# Fitting a helical minibinder to xanthine phosphoribosyltransferase

A surface that mixes exposed hydrocarbon with charges and loop backbone poses a chemical problem: a binder must cover the nonpolar groups while compensating any polar group it strips of water. This site on xanthine phosphoribosyltransferase from Heliobacterium modesticaldum is such a surface, and the binder is an 87-residue helical protein. Every structure and outcome here comes from computation rather than experiment.

Target sequence: MQELKDRILAEGEVIGTHILKVDTFLNHQIDPAFILRMGKELADRFAGAGITRVLTVEASGIAVASAVALSLNVPVVFAKKKQASTQSDVYTSQIYSFTRQESVNITVSKKFLPADDVVLIVDDFLAHGEALKGLVDIVRQSGAGLAGAGIVIEKLFQRGGAALRAEGMRIETLAAIERMEPGKIVFA

Starting binder: MTKEAKELYKQLQDALDDLFYFIQELYDEEDDEDYPNNFTKKEMRKMVEFGDMQSAKVKKLKNTNDLEAIKKALNELQDYLYKIKNR

Predicted complex (target, then binder):
């Protein structure tokens, strides 16, 4: 999506060769009109897949996931990051946290993910893919169909996306970054 | 690359990835009052500089079959990771 690439070049902060901050329109301040255009682009790429529900994880992916779900005219559900719950009616998976050196639980109420759904997973970033793996695991537990994942920004120099695609997952990415350094970003 | 070199080089790539995932999460937590990180912005910049130097070293070791150089780079990364994780 050329508009997103242009905005990353104009407003993104590149720190060294591996860190990108997009706080001005995606990860802290939200540009609603732009989020809606990105959501429509991801939704259009999955047209005809029979998607009935969008799934994401809190917090940063919810805005984009809602925009995609609006364009598909389906509900969006987000996994909550919670400590072990007394709730018995949830699907649970785990996402590894590198700074905490431990897995964090994510949960989805079973009533909001029926087995006859066809799910699209949506998230803002794909680098190591731990969040995406956790959400895929939840969809598998539910017995719902998985159409794939829609991603705003992918860091191709980090191998999470390649690993998931090698397992057969369809991943659509609006901006795929091949490499970067301060003042220069190379898109795929 | 020999099978031995490929396996050891993969461990080196994984260690480099772990370093940058750790650094990225520190930047993601920068303004989080509930999970303040223990690193200053200056310290985080030094970590990025170390990571970038290691990334360049790792690129030079690709397809070399130099097991001793790959082991040395891996040990340096693992030692650094241990220090920052146990600070």
């Amino acid at each position: 999506m050329q508009e997103l690439k242009d905005r990353i070049l104009a407003e993104g902060e590149v720190i060294g060769t591996h860190i990108l901050k997009v706080d001005t329109f995606l990860n802290h301040q939200i540009d609603p009109a732009f989020i809606l255009r990105m959501g429509k682009e991801l939704a259009d790429r999955f047209a005809g897949a029979g998607i009935t529900r969008v799934l994401t994880v809190e917090a940063s992916g919810i805005a984009v996931a809602s925009a995609v779900a609006l364009s598909l005219n389906v509900p969006v559900v987000f996994a909550k990051k919670k400590q072990a719950s007394t709730q018995s009616d949830v699907y649970t998976s785990q996402i590894y946290s590198f700074t905490r050196q431990e897995s964090v639980n994510i949960t989805v109420s079973k009533k909001f993910l029926p087995a006859d759904d066809v799910v699209l997973i949506v998230d803002d970033f794909l680098a190591h893919g731990e969040a995406l793996k956790g959400l895929v695991d939840i969809v598998r537990q539910s017995g719902a169909g998985l159409a794939g994942a829609g991603i705003v920004i992918e860091k191709l120099f980090q191998r999470g996306g390649a690993a998931l695609r090698a397992e057969g997952m369809r991943i659509e990415t609006l901006a795929a970054i091949e490499r970067m350094e301060p003042g220069k970003i190379v898109f795929a | 690359m020999t099978k031995e070199a490929k396996e050891l080089y993969k461990q080196l790539q994984d260690a480099l990835d772990d370093l940058f995932y750790f650094i990225q999460e520190l930047y993601d937590e920068e303004d989080d009052e509930d999970y303040p990180n223990n690193f200053t912005k200056k310290e985080m910049r030094k970590m990025v500089e170390f990571g970038d130097m290691q990334s360049a070293k790792v690129k030079k070791l690709k397809n070399t079959n130099d097991l001793e150089a790959i082991k040395k780079a891996l040990n340096e990364l693992q030692d650094y990771l241990y220090k920052i994780k146990n600070r």

Each variant is built from, and compared with, the working design, meaning the best so far. Swaps always refer to the binder.

## The two flanks of the site

If the binder takes on E29->S and D52->S, its engagement with the target will likely be severely impaired. Binder E29 packs against and hydrogen-bonds to target T99, whereas serine finds no lasting partner. On helix 2, S52 keeps a hydrogen bond to target T17 but gives up the aspartate's bond to that residue's backbone and its packing against target G16 and T17. Serine may be too short, though the loss cannot be assigned to either swap.

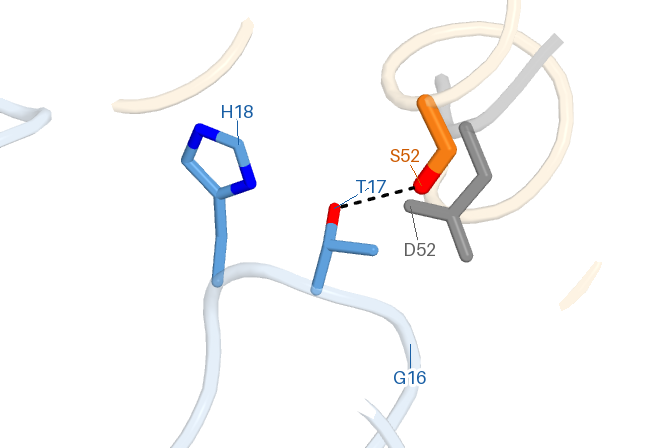
The D52->S swap beside target G16, T17 and H18, with the old side chain gray, the new one orange and target residues blue. These views use one predicted model apiece and draw its polar contacts as dashes; the description keeps to bonds found in a majority of the models.

With E25->A, the binder likely ranks alongside the working design. The glutamate, on helix 1, lies against the target's S97–T99 loop and hydrogen-bonds to both side chains and backbone, while alanine only grazes it. These bonds may do little more than repay the cost of desolvating a carboxylate. Neutral swaps like this one are not carried forward.

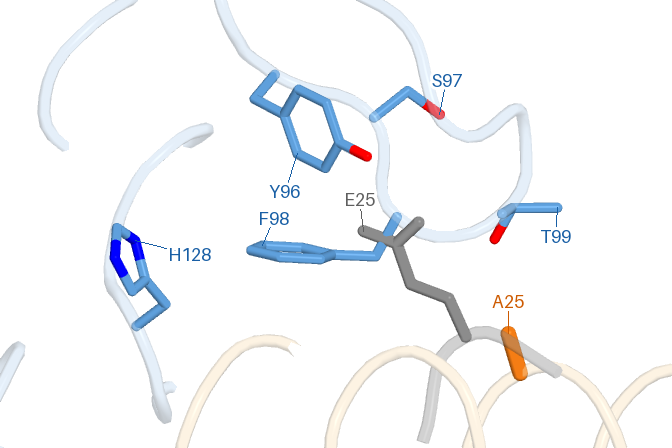
The E25->A swap with target S97, F98 and T99.

Grafting Y27->F onto the working design leaves its predicted grip essentially unchanged. Either ring rests on target I15 and I19, which suggests that the hydroxyl adds little against these aliphatic side chains.

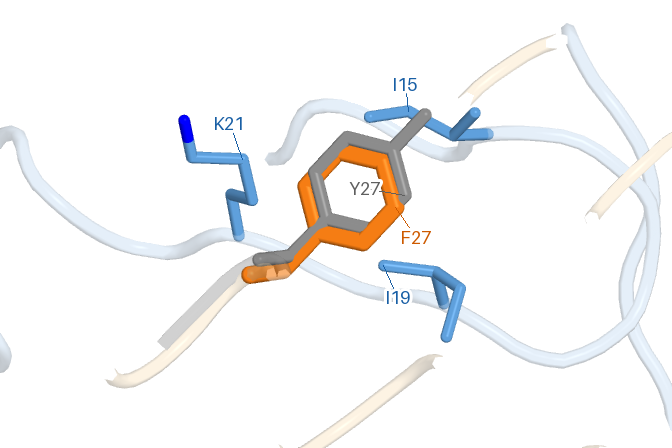
The Y27->F swap with target I15, I19 and K21.

The prediction for E25->L with D52->E is a setback. Leucine touches target F98 but cannot reproduce the glutamate's hydrogen bonds, and binder Y21 and L26 lose their packing on target Q158 and T99, respectively. Binder E52 retains the aspartate's contacts, although accommodating its extra methylene might disturb the fit. Neither swap is isolated here.

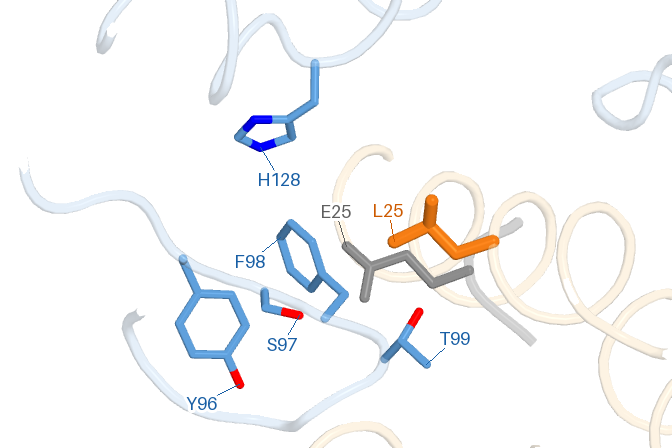
The E25->L swap with target S97, F98 and T99.

## The central face of helix 1

Compared with the working design, the variant carrying Q13->R and Y21->L shows a loss of predicted affinity. Binder Y21 spans target F98, A127, H128 and Q158, of which leucine reaches only F98 and H128. The new arginine sits close to target R159, whose salt bridges to binder D14 and D17 disappear. Charge repulsion and reduced packing are both plausible causes.

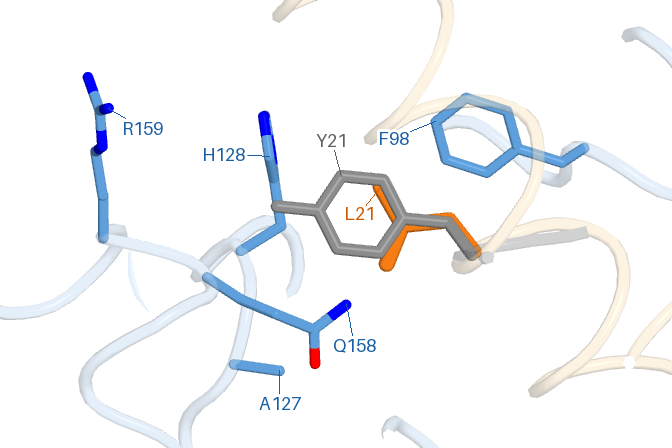
The Y21->L swap with target F98, A127, H128, Q158 and R159.

If the binder adopts I23->D and Y27->Q, its engagement will likely be greatly weakened. Binder position 23 leaves target I19 to hydrogen-bond with target H18, while the glutamine keeps target I19 but loses I15. The likely lesson is that polar groups cover this hydrophobic patch poorly, even when a new hydrogen bond forms nearby.

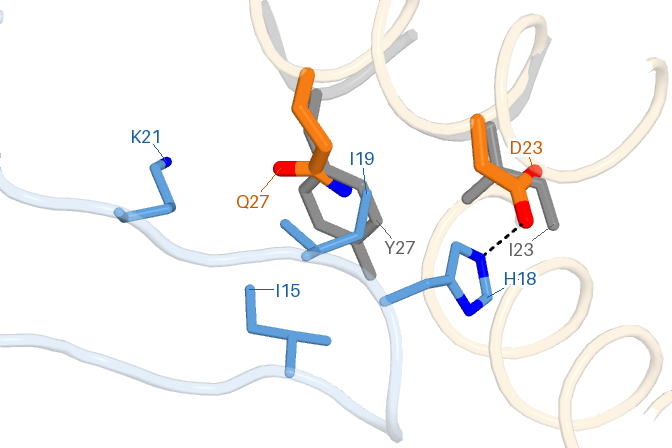
The Y27->Q and I23->D swaps with target I15, H18, I19 and K21.

## Along the target's F98 loop

With F22->Y and L26->A, the variant is expected to rank level with the working design. The tyrosine retains target T99 but loses F98, and the alanine no longer reaches target T99 as leucine does. This edge of helix 1 seems to tolerate thinner packing, perhaps helped by new contacts such as a hydrogen bond from binder Q24 to the backbone of target L20.

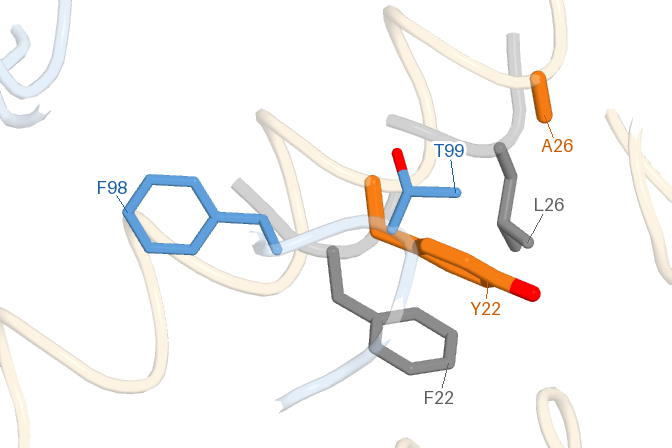
The F22->Y and L26->A swaps with target F98 and T99.

Introducing Y21->H and E25->W leaves the modelled grip about the same. Of the tyrosine's partners, histidine keeps only target F98, while tryptophan packs against and hydrogen-bonds to target T99. Binder D17 and D18 pick up contacts with target H128 and F98, respectively, which may compensate. The tyrosine's broad reach thus appears dispensable in this setting.

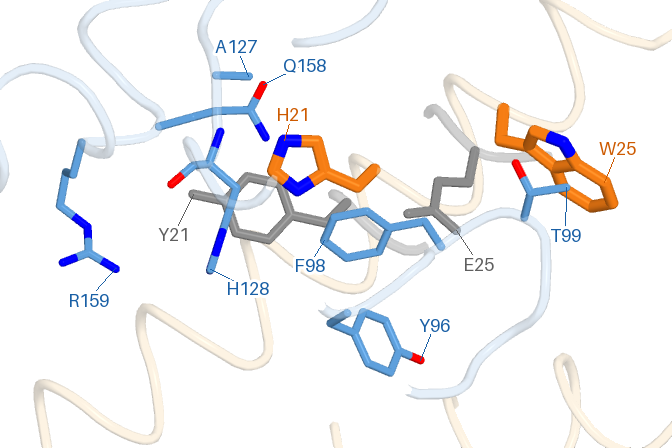
The E25->W and Y21->H swaps with target F98, T99, H128 and Q158.

The prediction for K85->Q is a neutral change. This helix 3 position keeps its packing and backbone hydrogen bond with target Q101, and glutamine adds a bond to the backbone of target F98. Near the binder's terminus, that bond may offer little advantage over bonding to water.

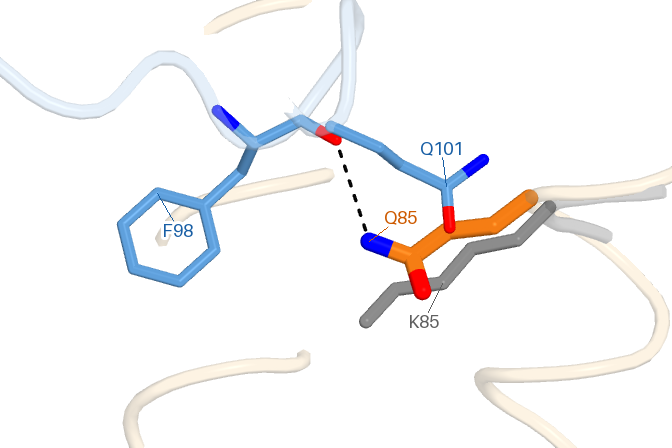
The K85->Q swap with target F98 and Q101.

Relative to the working design, the variant with E25->N and L26->V shows no appreciable change in computed affinity. Neither shorter side chain stays in contact with the target, the binder shifts, and its E29 loses the hydrogen bond to target T99. Such tolerance suggests that positions 25 and 26 carry little of the interface.

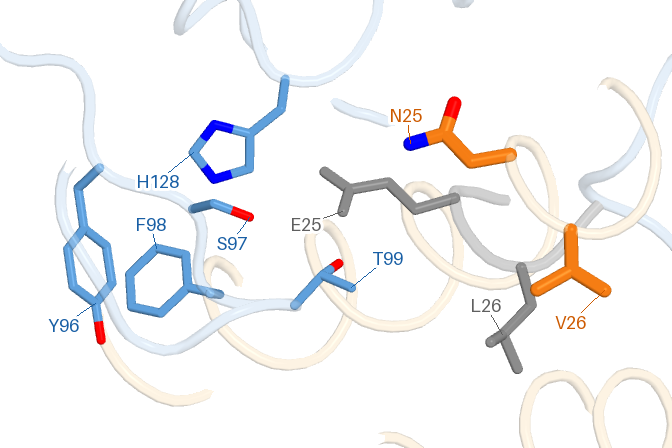
The E25->N and L26->V swaps with target S97, F98 and T99.

## Between target H128 and Q158

If the binder takes on Y21->D, its engagement will likely be enhanced. In place of broad aromatic packing, aspartate hydrogen-bonds to the backbone of target H128 and to target Q158, while still resting against H128. A short carboxylate plausibly suits the donors in these loops. Nearby, target R159 loses its salt bridge with binder D17 and gains a hydrogen bond with binder Q13. This variant becomes the working design.

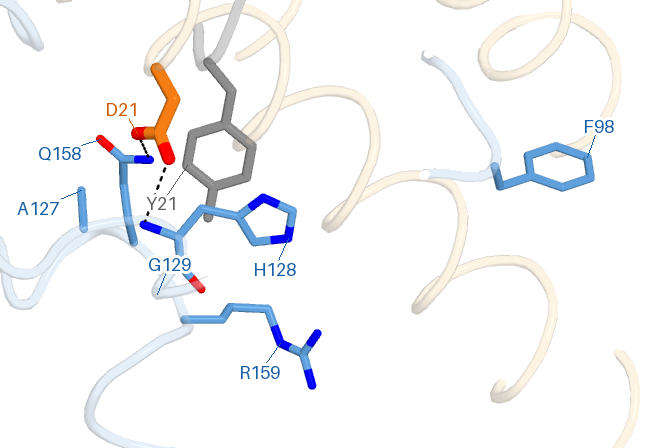
The Y21->D swap with target F98, H128, G129, Q158 and R159.

With D21->V and K85->Q, the binder likely ranks far below the new working design. Valine contacts target F98 and H128, but its side chain can form neither of the aspartate's hydrogen bonds. Binder K85 has no stable contact in this background, and glutamine engages target F98 and Q101 as before. Since K85->Q alone is neutral in the starting design, losing the aspartate is the more probable cause.

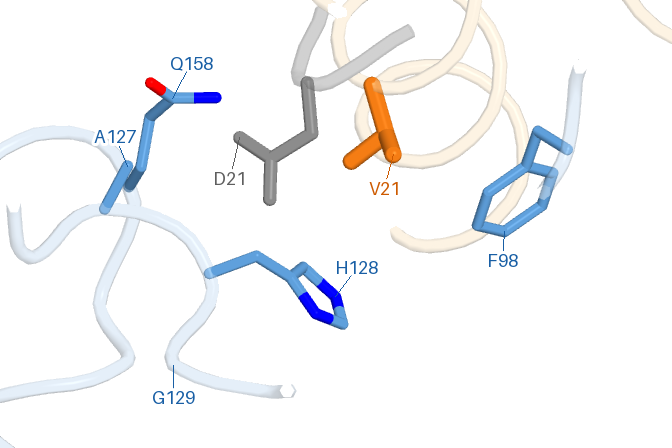
The D21->V swap with target F98, H128, G129 and Q158.

## The rim and the target's I15–K21 segment

Grafting Y35->F onto the working design makes little difference to its predicted grip. This binder loop residue lies against target R100 in the starting design, but in the D21 background neither ring holds a contact. The hydroxyl therefore seems to have no interface role to lose.

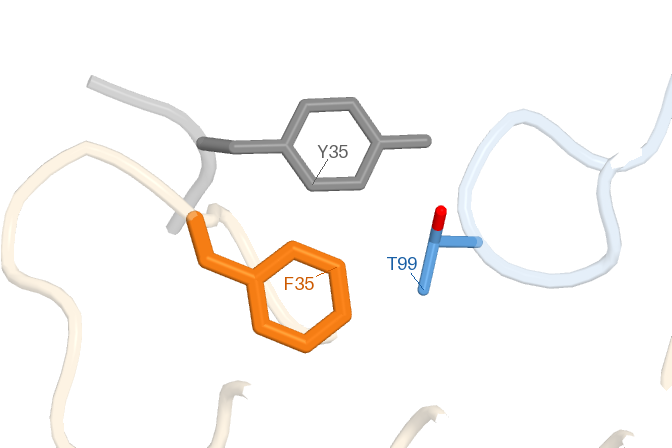
The Y35->F swap with target T99.

For Y27->F with R45->L, the predicted result is neutral. Phenylalanine keeps target I15 and I19 while giving up the contact that tyrosine now makes with target K21. On helix 2, leucine only brushes target I15, which the arginine lies against. Both lost contacts appear minor, although a new salt bridge between binder E25 and target R100 could offset them.

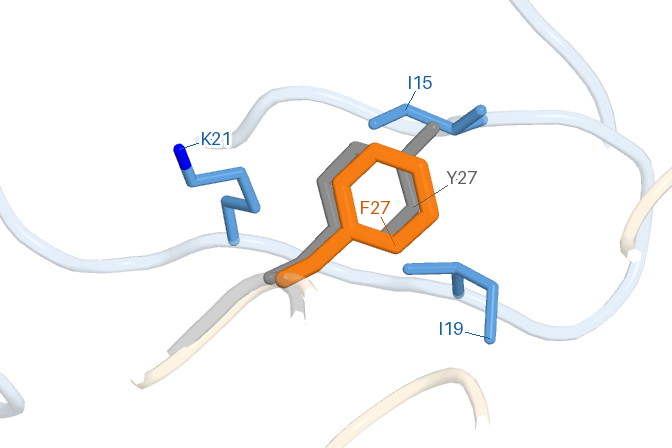
The Y27->F swap with target I15, I19 and K21.

Against the working design, the variant carrying Q11->R and D14->F shows about the same predicted affinity. Binder position 11 stays clear of the target with either residue. Position 14 trades a salt bridge with target R159 for packing on target H128, so either the bridge contributes little or the ring makes up for it.

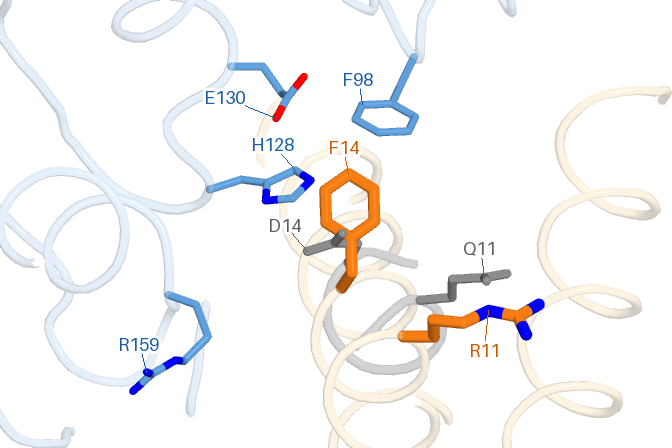
The D14->F and Q11->R swaps with target F98, H128, E130 and R159.

If the binder takes on K85->W, its engagement will likely be preserved. The lysine has no persistent partner, and tryptophan merely skims target R100 and E102. A large ring presumably gains little without a surface to bury itself against.

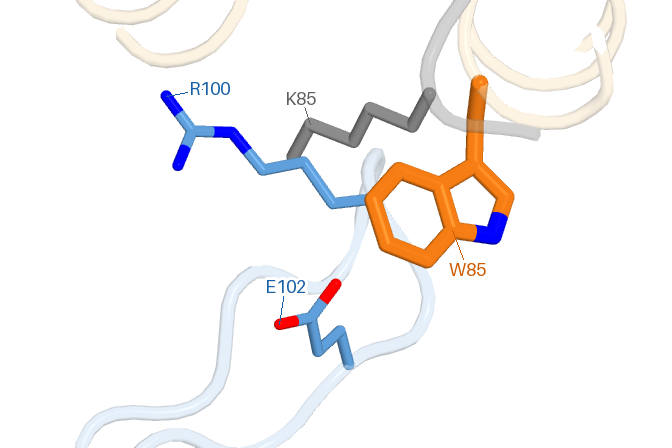
The K85->W swap with target R100 and E102.

With Y27->F and S55->Y, the binder likely ranks above the working design. Phenylalanine again covers target I15 and I19. On helix 2, tyrosine packs against target H18, which serine scarcely reaches, and farther away binder A15 and D18 gain contacts with the target's F98 loop. The earlier neutrality of Y27->F hints that the new ring at 55 matters, but S55->Y is never tested alone, so the gain belongs to the pair. Both swaps are kept.

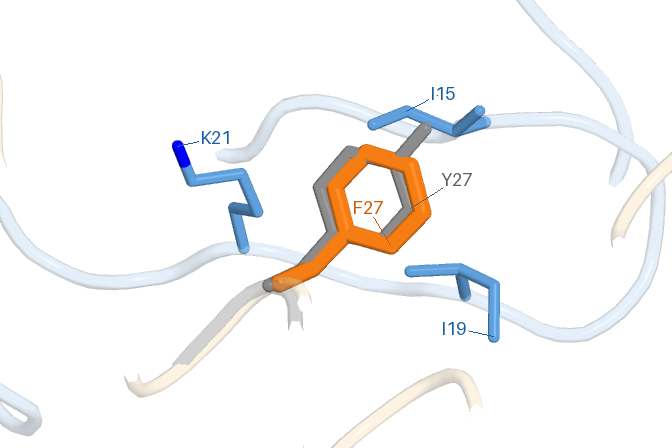
The Y27->F swap with target I15, I19 and K21.

## The interface as a whole

The best design carries Y21->D, Y27->F and S55->Y, and is predicted to rank far above the starting binder. Its interface is modelled with confidence. Binder D18 now supplies the hydrogen bonds to the target's S97–T99 loop, binder E25 pairs with target R100, and binder L77, Q78 and L81 on helix 3 lie against target F98.

Final binder: MTKEAKELYKQLQDALDDLFDFIQELFDEEDDEDYPNNFTKKEMRKMVEFGDMQYAKVKKLKNTNDLEAIKKALNELQDYLYKIKNR

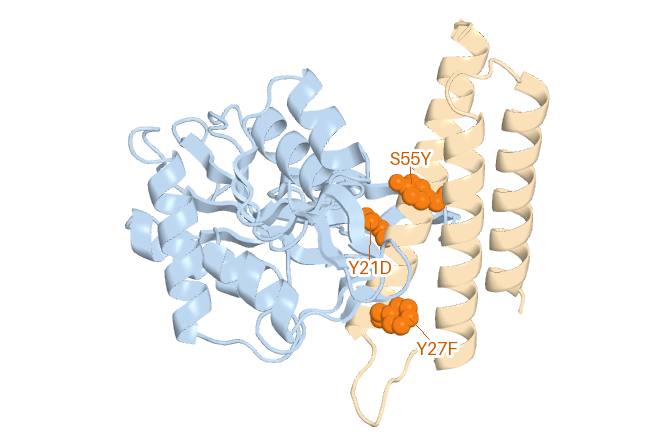
The whole final complex, with the target pale blue, the binder pale orange and the side chains that differ from the start shown as orange spheres.

The predictions favor a binder that meets each patch with its own chemistry. The clearest preference is for aspartate at binder position 21, accepting hydrogen bonds from target Q158 and the backbone of target H128. The target's I15 and I19 favor nonpolar cover, supplied by isoleucine at binder position 23 and tyrosine or phenylalanine at 27. Tyrosine at 55, against target H18, is favored in combination with binder F27. Aspartate at 52, bonded to target T17, is worth retaining, although that evidence comes only from paired swaps.

Binder positions 14, 22, 25, 26, 35, 45 and 85 each accept at least some replacement at little predicted cost, so a contact alone is a poor guide to importance. The predictions argue against an aliphatic side chain at 21 and, less decisively because the swaps come in pairs, against polar residues at 23 and 27, a shorter or longer side chain at 52, and added positive charge beside target R159.